User: What surface does this nanobody cover on the nucleoid-associated protein HNE_0371 from Hyphomonas neptunium?

Target: MKDLAQIMQQAQAMQAKMAEVQQKIENTEADGVAGAGLVRVKLRGKGELISVTIDKSLMGDDPEIVEDLIKAAHSDARKRLDQAMEDAMKTATAGFGGMLPGFKLPF

Starting nanobody: EVQLVESGGGLVQPGGSLRLSCAASGYTSSFDFMGWYRQAPGKGREFVAAIFKYNKLLYADSVKGRFTISRDNSKNTVYLQMNSLRAEDTAVYYCAAWYLEDSSYEYWGQGTQVTVSS

The predicted pose of the binder on its target:
Amino acid sequence: MKDLAQIMQQAQAMQAKMAEVQQKIENTEADGVAGAGLVRVKLRGKGELISVTIDKSLMGDDPEIVEDLIKAAHSDARKRLDQAMEDAMKTATAGFGGMLPGFKLPF
Amino acid sequence: EVQLVESGGGLVQPGGSLRLSCAASGYTSSFDFMGWYRQAPGKGREFVAAIFKYNKLLYADSVKGRFTISRDNSKNTVYLQMNSLRAEDTAVYYCAAWYLEDSSYEYWGQGTQVTVSS
């Protein structure tokens, strides 16, 4: 018979691990590029836009071109961020499979 | 397989002209963006000119008024007309293309040498 202290210790360990996973996700970053480097976008965590870099040659011309390149770079960054977050979750949760029978992580 | 093939490079005197071509081959749809980049000896690759869908044009400041980019609507071919060439235009010129929806797939040609010298 597991005593209450063992149950509480397992719950606290799980809560600490989930907090660690959340922090790792929030700190994950990715870059995206468009136009062979004419525009670069960096995203963090849940999609925070960290920076946009625009090549000088794009200044003073049709704004639609810059706008489309920013959207494409953001899409690329979003894809790479999603992959990086997926990889981070897999690594961070690798030990969970043996903790409780039938436990399924929310991700 | 999609391939970009440049042609039209060569040796020319200062003040002269050249016309570069970039032909796309293989099974392709229209690219969202096709353009020219160049790399001079000992320097990084720099943007030269591009044509965007709906015929929107971009030029680097260093080539405005001297270079003209255009497209043959009946072919997947982009041209770069280079006039009033200068020694600093000497470089390997690369054609590049991509789709904005999937910028992870960039297509580059092999490069064609342009040399401006007496």

Advisor: It covers the target's strand and loop around Ala34, Gly35, Ala36 and Leu38, plus helical Ile65, Leu69 and Ala72, with charged residues such as Glu64 and Asp76 nearby. All structures and binding changes here come from computation, not laboratory measurement. Numbering is sequential along each chain, with no antibody scheme.

User: Do Asp102 to Leu and Ser104 to Ala, in CDR3, make the nanobody bind better?

Advisor: No, it is predicted to bind worse. In the starting baseline, Asp102 forms a salt bridge with the target's Lys79, and Ser104 hydrogen-bonds to its Asp76. Neither replacement side chain can do that, though the mutant's placement is too uncertain to read new contacts.

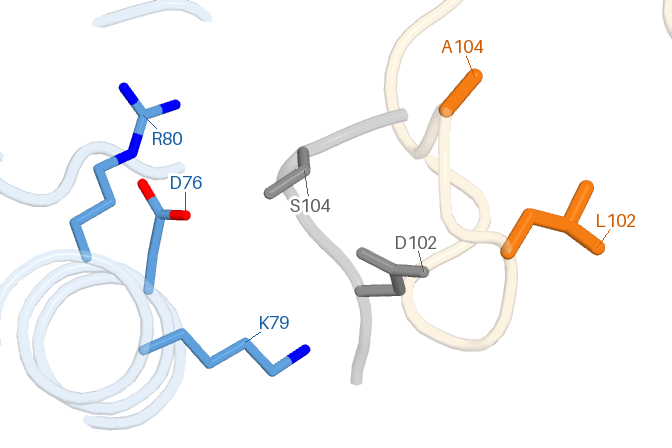
Ser104 to Ala and Asp102 to Leu, laid onto the earlier pose, with old side chains gray, new ones orange and the target's Asp76, Lys79 and Arg80 blue. Only one of the repeated predictions is pictured each time, with dashes for its possible hydrogen bonds; a bond that most other predictions lack is treated as absent in the text.

User: True or false: combining Phe33 to Leu, Phe52 to Pro, Tyr59 to Asp and Leu100 to Ile weakens binding.

Advisor: True, predicted binding weakens. In the baseline, Phe33 rests on the target's Leu69, Phe52 on Ile65, and Leu100 on Asp68 and Ala72, while Tyr59 grazes Ser57 and Asp61. Losing aromatic surface may matter, but the mutant has no reliable pose.

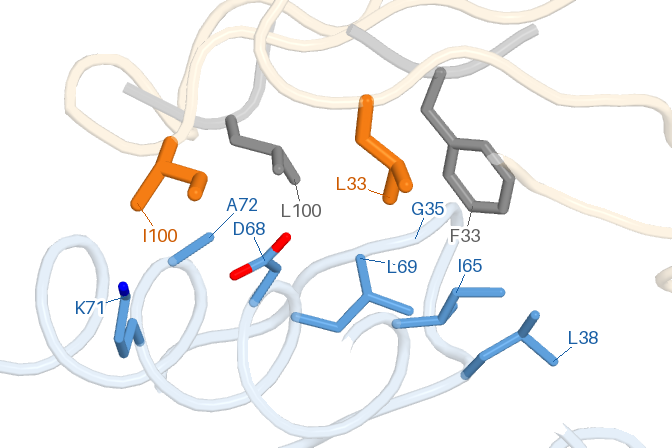
Leu100 to Ile and Phe33 to Leu, with the target's Ile65, Asp68, Leu69 and Ala72.

User: Is binding enhanced by Phe33 to Val with Ser103 to Val?

Advisor: No, it is essentially unaltered in the prediction. Val33 in CDR1 gives up the contact with the target's Leu69. Val103 trades a hydrogen bond to the backbone of the target's Val33 for packing on Asp76, and still meets Ala34. The baseline stays.

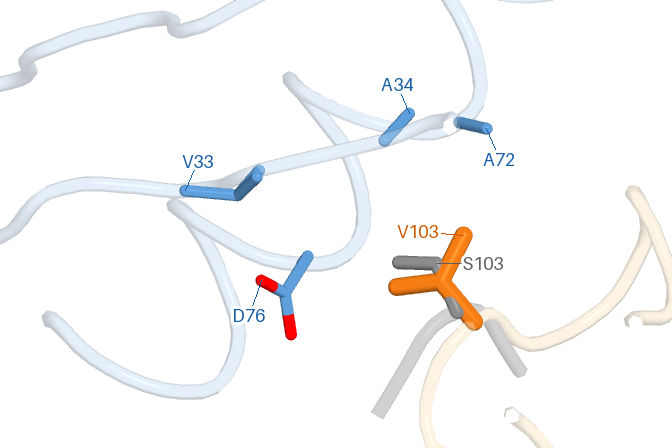
Ser103 to Val, with the target's Val33, Ala34 and Asp76.

User: Does Tyr105 to Asn improve binding?

Advisor: Yes, predicted binding goes up, and this mutant becomes the baseline. Neither side chain at this CDR3 position steadily touches the target, so contacts don't explain the gain.

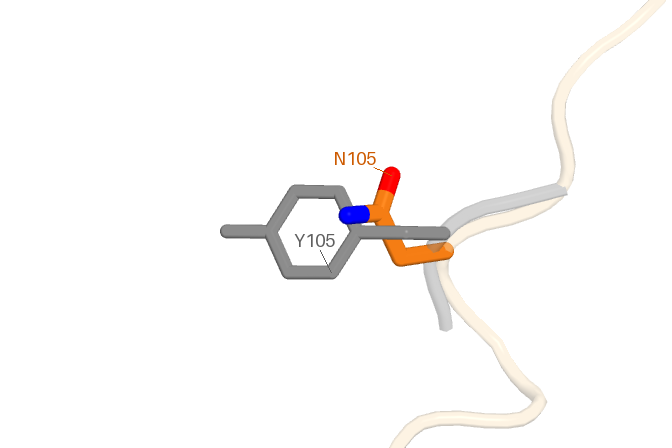
Tyr105 to Asn, with no target residue close enough to draw.

User: True or false: Ser104 to Gly makes a weaker binder.

Advisor: False; computed binding barely shifts, and the baseline stays. Glycine drops the hydrogen bond to the target's Asp76 and only brushes that area, while the nanobody's Lys56 stops packing on Asp62. The serine's bond therefore seems dispensable.

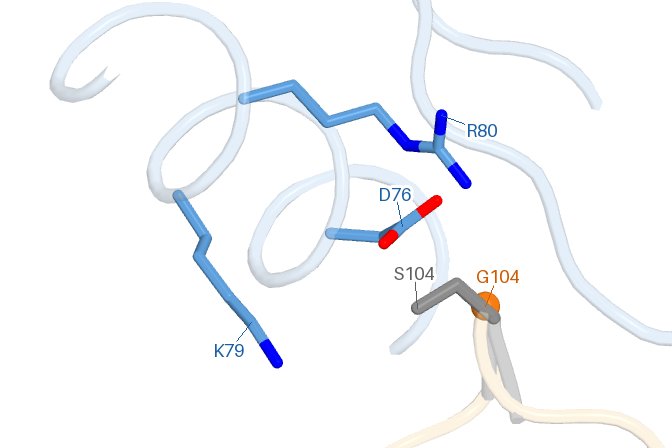
Ser104 to Gly, with the target's Asp76, Lys79 and Arg80.

User: Is binding enhanced by Phe52 to Lys with Ser104 to Lys?

Advisor: No, it is predicted to diminish. Phe52 in CDR2 lies against the target's Ile65, Asp68 and Leu69, whereas lysine forms salt bridges with Glu64 and Asp68. Lys104 loses the bond to Asp76, and other CDR3 contacts go too. The new charge pairs apparently cannot repay those losses.

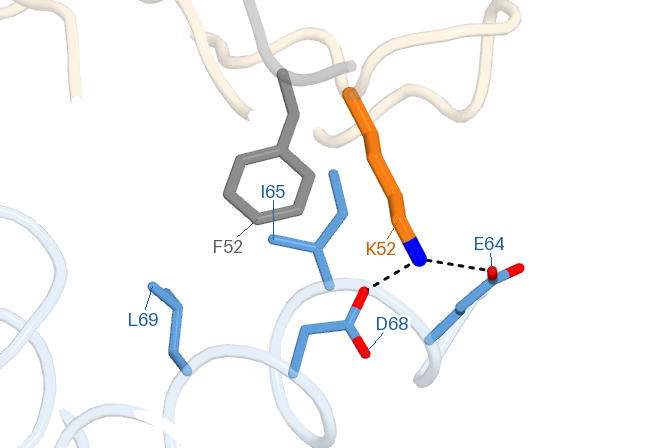
Phe52 to Lys, with the target's Glu64, Ile65, Asp68 and Leu69.

User: Does Phe33 to Met help binding?

Advisor: No, the mutant is predicted to bind worse. In this baseline Phe33 only skims the target's Leu38. Methionine settles against Gly35, but the nanobody's Phe52 loses its contact with Asp68.

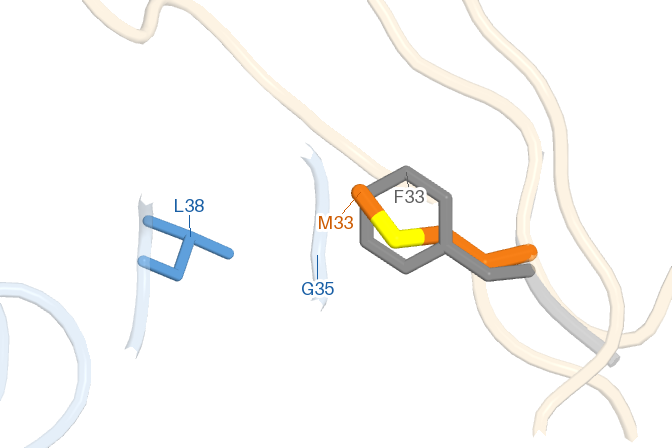
Phe33 to Met, with the target's Gly35 and Leu38.

User: True or false: Phe33 to Met together with Tyr54 to Gly weakens binding.

Advisor: False, predicted binding strengthens, and both mutations enter the baseline. Met33 lightly touches the target's Gly35 and Leu38, position 54 has no steady contact before or after, and Phe52 and Trp98 lose some packing. Since Met33 alone fares worse, Gly54 makes the difference in this pairing, perhaps by freeing the CDR2 backbone. The contacts offer no explanation.

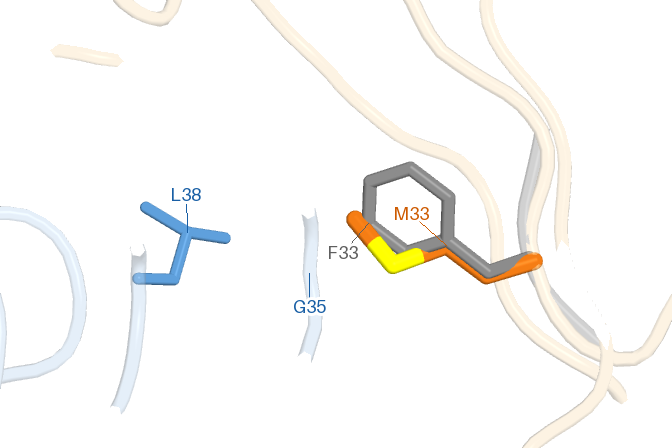
Phe33 to Met in the double mutant, with the target's Gly35 and Leu38.

User: Is binding enhanced by Lys56 to Arg, Leu57 to Val, Leu58 to Met and Leu100 to Lys?

Advisor: No, modelled binding is diminished. Arg56 keeps lysine's salt bridge to the target's Glu64 but not the one to Asp62. Val57 loses a faint touch on Ile65, which Met58 now reaches, and Lys100 loosens the contact with Ala72. Ser103 also loses contacts while Trp98 gains some, so no single cause stands out.

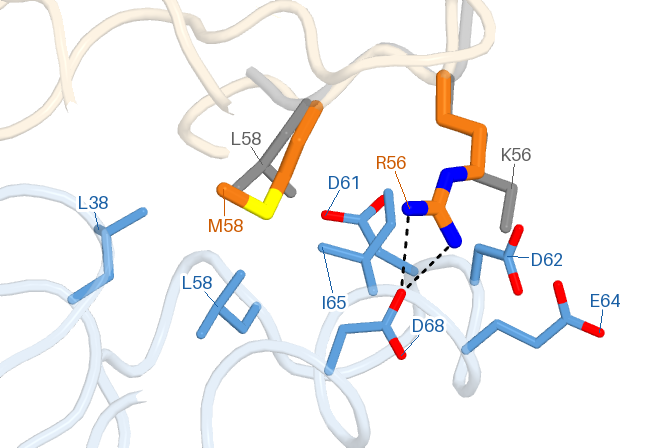
Lys56 to Arg and Leu58 to Met, with the target's Asp61, Asp62, Glu64 and Ile65.

User: Do Met34 to Ile, Ser103 to Pro, Ser104 to Gly and Glu106 to Ala make it bind better?

Advisor: Yes, predicted binding rises, and all four join the baseline. Pro103 replaces serine's hydrogen bonds to the target's backbone with packing on Ala72 and Asp76. Gly104 bonds to Arg80 through its backbone, where serine bonded to Asp76 and Arg80. Ala106 rests on Ala36 as glutamate did, and position 34 stays out of contact. The framework's Tyr37 gains a bond to the backbone of the target's Ala36, and Trp98 adds Ala34 and Leu69. CDR3 may seat better overall, but the credit is shared.

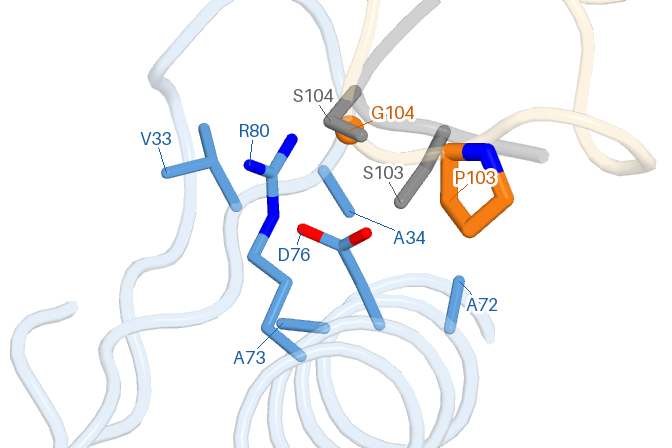
Ser103 to Pro and Ser104 to Gly, with the target's Ala72, Asp76 and Arg80.

User: True or false: Pro103 to Ser with Gly104 to Ser makes a weaker binder.

Advisor: True, it is predicted to be weaker. Ser103 hydrogen-bonds to the backbone of the target's Ala72 but leaves Asp76, and Ser104 hardly reaches Arg80. This reversal suggests that the proline and glycine pair matters, perhaps by shaping the loop.

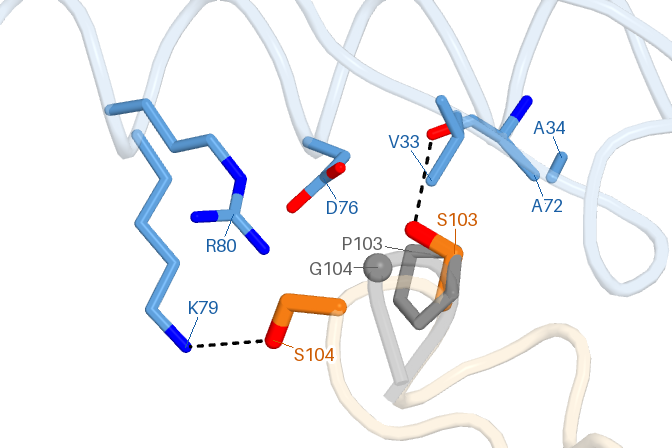
Pro103 to Ser and Gly104 to Ser, with the target's Ala72, Asp76 and Arg80.

User: Is binding enhanced by Leu58 to Ile with Leu100 to Val?

Advisor: Yes, it is enhanced in the prediction, and both are carried forward. The nanobody's Leu58 meets the target's own Leu58 and Asp61, while isoleucine spans Ser57, Asp61 and Ile65. Position 100 just grazes Ala72 either way. Isoleucine's branching may fit better, though neither mutation is tried alone.

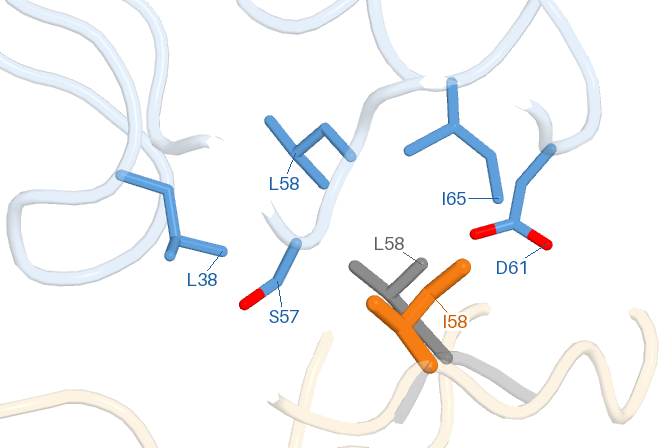
Leu58 to Ile, with the target's Ser57, Leu58, Asp61 and Ile65.

User: Do Phe52 to Leu and Trp98 to Ile improve binding?

Advisor: No, predicted binding is far worse. Phe52 covers the target's Leu38, Ile65 and Leu69, but leucine scarcely reaches the last two. Trp98 bridges Ala34, Gly35, Leu69 and Ala72, whereas isoleucine meets only Gly35 and Ala36. Tyr37's bond to Ala36 also goes. Smaller side chains probably cannot span this nonpolar surface.

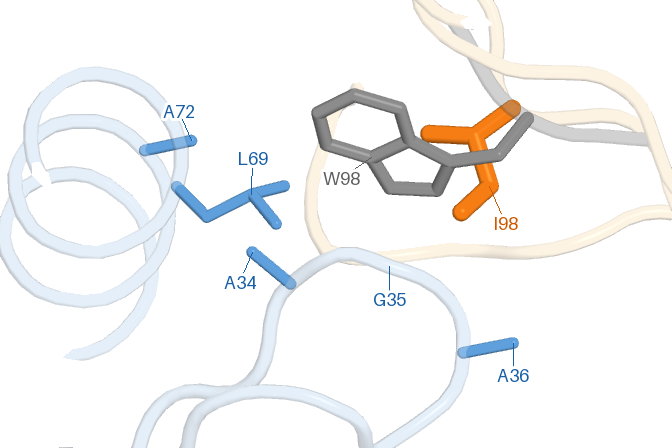
Trp98 to Ile, with the target's Ala34, Gly35, Ala36, Leu69 and Ala72.

User: True or false: Gly104 to Pro weakens binding.

Advisor: True, computed binding drops. Proline packs on the target's Asp76, which glycine only brushes in this baseline, but neighbouring Pro103 comes away from Ala72 and Asp76. A second rigid residue may bend the loop out of place.

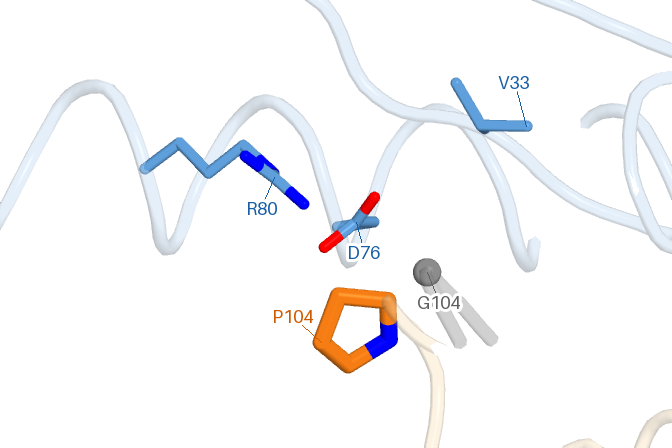
Gly104 to Pro, with the target's Val33, Asp76 and Arg80.

User: Is binding enhanced by Ile58 to Val, Tyr59 to Val, Trp98 to Asp and Pro103 to Val?

Advisor: No, it is expected to diminish. Val58 keeps only the target's Asp61, and Val59 loses a light touch on Ser57. Asp98 hydrogen-bonds to the backbone of Gly35 and Ala36 but abandons Leu69 and Ala72, while Val103 shifts from Asp76 toward Ala34. The lost packing plausibly outweighs the new bonds.

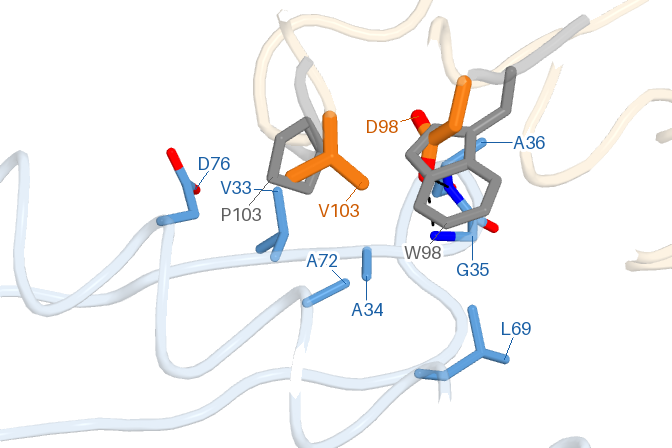
Trp98 to Asp and Pro103 to Val, with the target's Gly35, Ala36, Leu69 and Ala72.

User: Do Pro103 to Val and Ala106 to Val make it bind better?

Advisor: No, it is predicted to bind far worse. Val103 keeps proline's contacts with the target's Ala72 and Asp76, but Val106 leaves Ala36, and Tyr37's bond to that residue disappears. Poor fit at 106 or lost rigidity at 103 could be responsible.

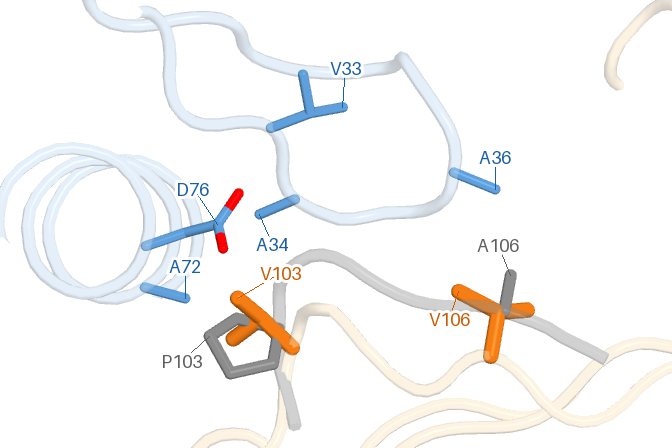
Pro103 to Val and Ala106 to Val, with the target's Ala36, Ala72 and Asp76.

User: Which design comes out best?

Advisor: The baseline carrying Met33, Ile34, Gly54, Ile58, Val100, Pro103, Gly104, Asn105 and Ala106. It is predicted to bind far better than the start, with moderate confidence in the interface.

Final nanobody: EVQLVESGGGLVQPGGSLRLSCAASGYTSSFDMIGWYRQAPGKGREFVAAIFKGNKLIYADSVKGRFTISRDNSKNTVYLQMNSLRAEDTAVYYCAAWYVEDPGNAYWGQGTQVTVSS

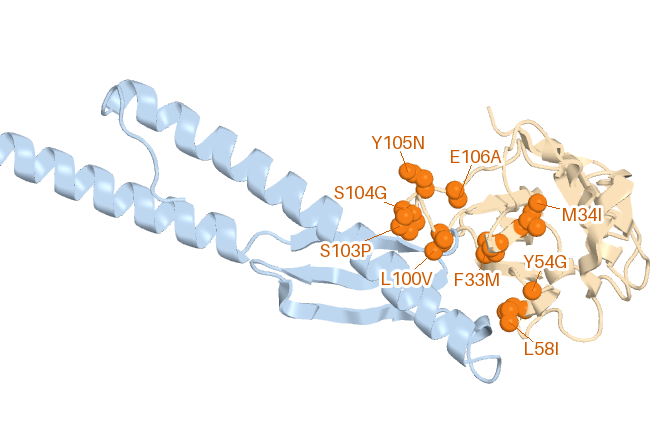
The final complex, with the target pale blue, the nanobody pale orange and side chains that differ from the start as orange spheres.

User: What does this target want from a binder?

Advisor: The predictions favor broad aromatic cover: the nanobody's Phe52 over the target's Leu38, Ile65 and Leu69, and Trp98 reaching from Ala34 and Gly35 to Leu69 and Ala72. Ile58 and Lys56 add packing on the target's Ile65. From the framework, Tyr37 hydrogen-bonds to the backbone of the target's Gly35 and Ala36, flanked by Phe47 on Leu38 and Trp108 on Ala36.

In CDR3, they favor Pro103 followed by flexible Gly104 against the target's helix, with small Ala106 on its Ala36. Away from the interface, Asn105 helps, as does Gly54 alongside Met33. They disfavor proline at 104 and the combinations that shrink the aromatics at 52 and 98, swap them for charges, or put valine at both 103 and 106.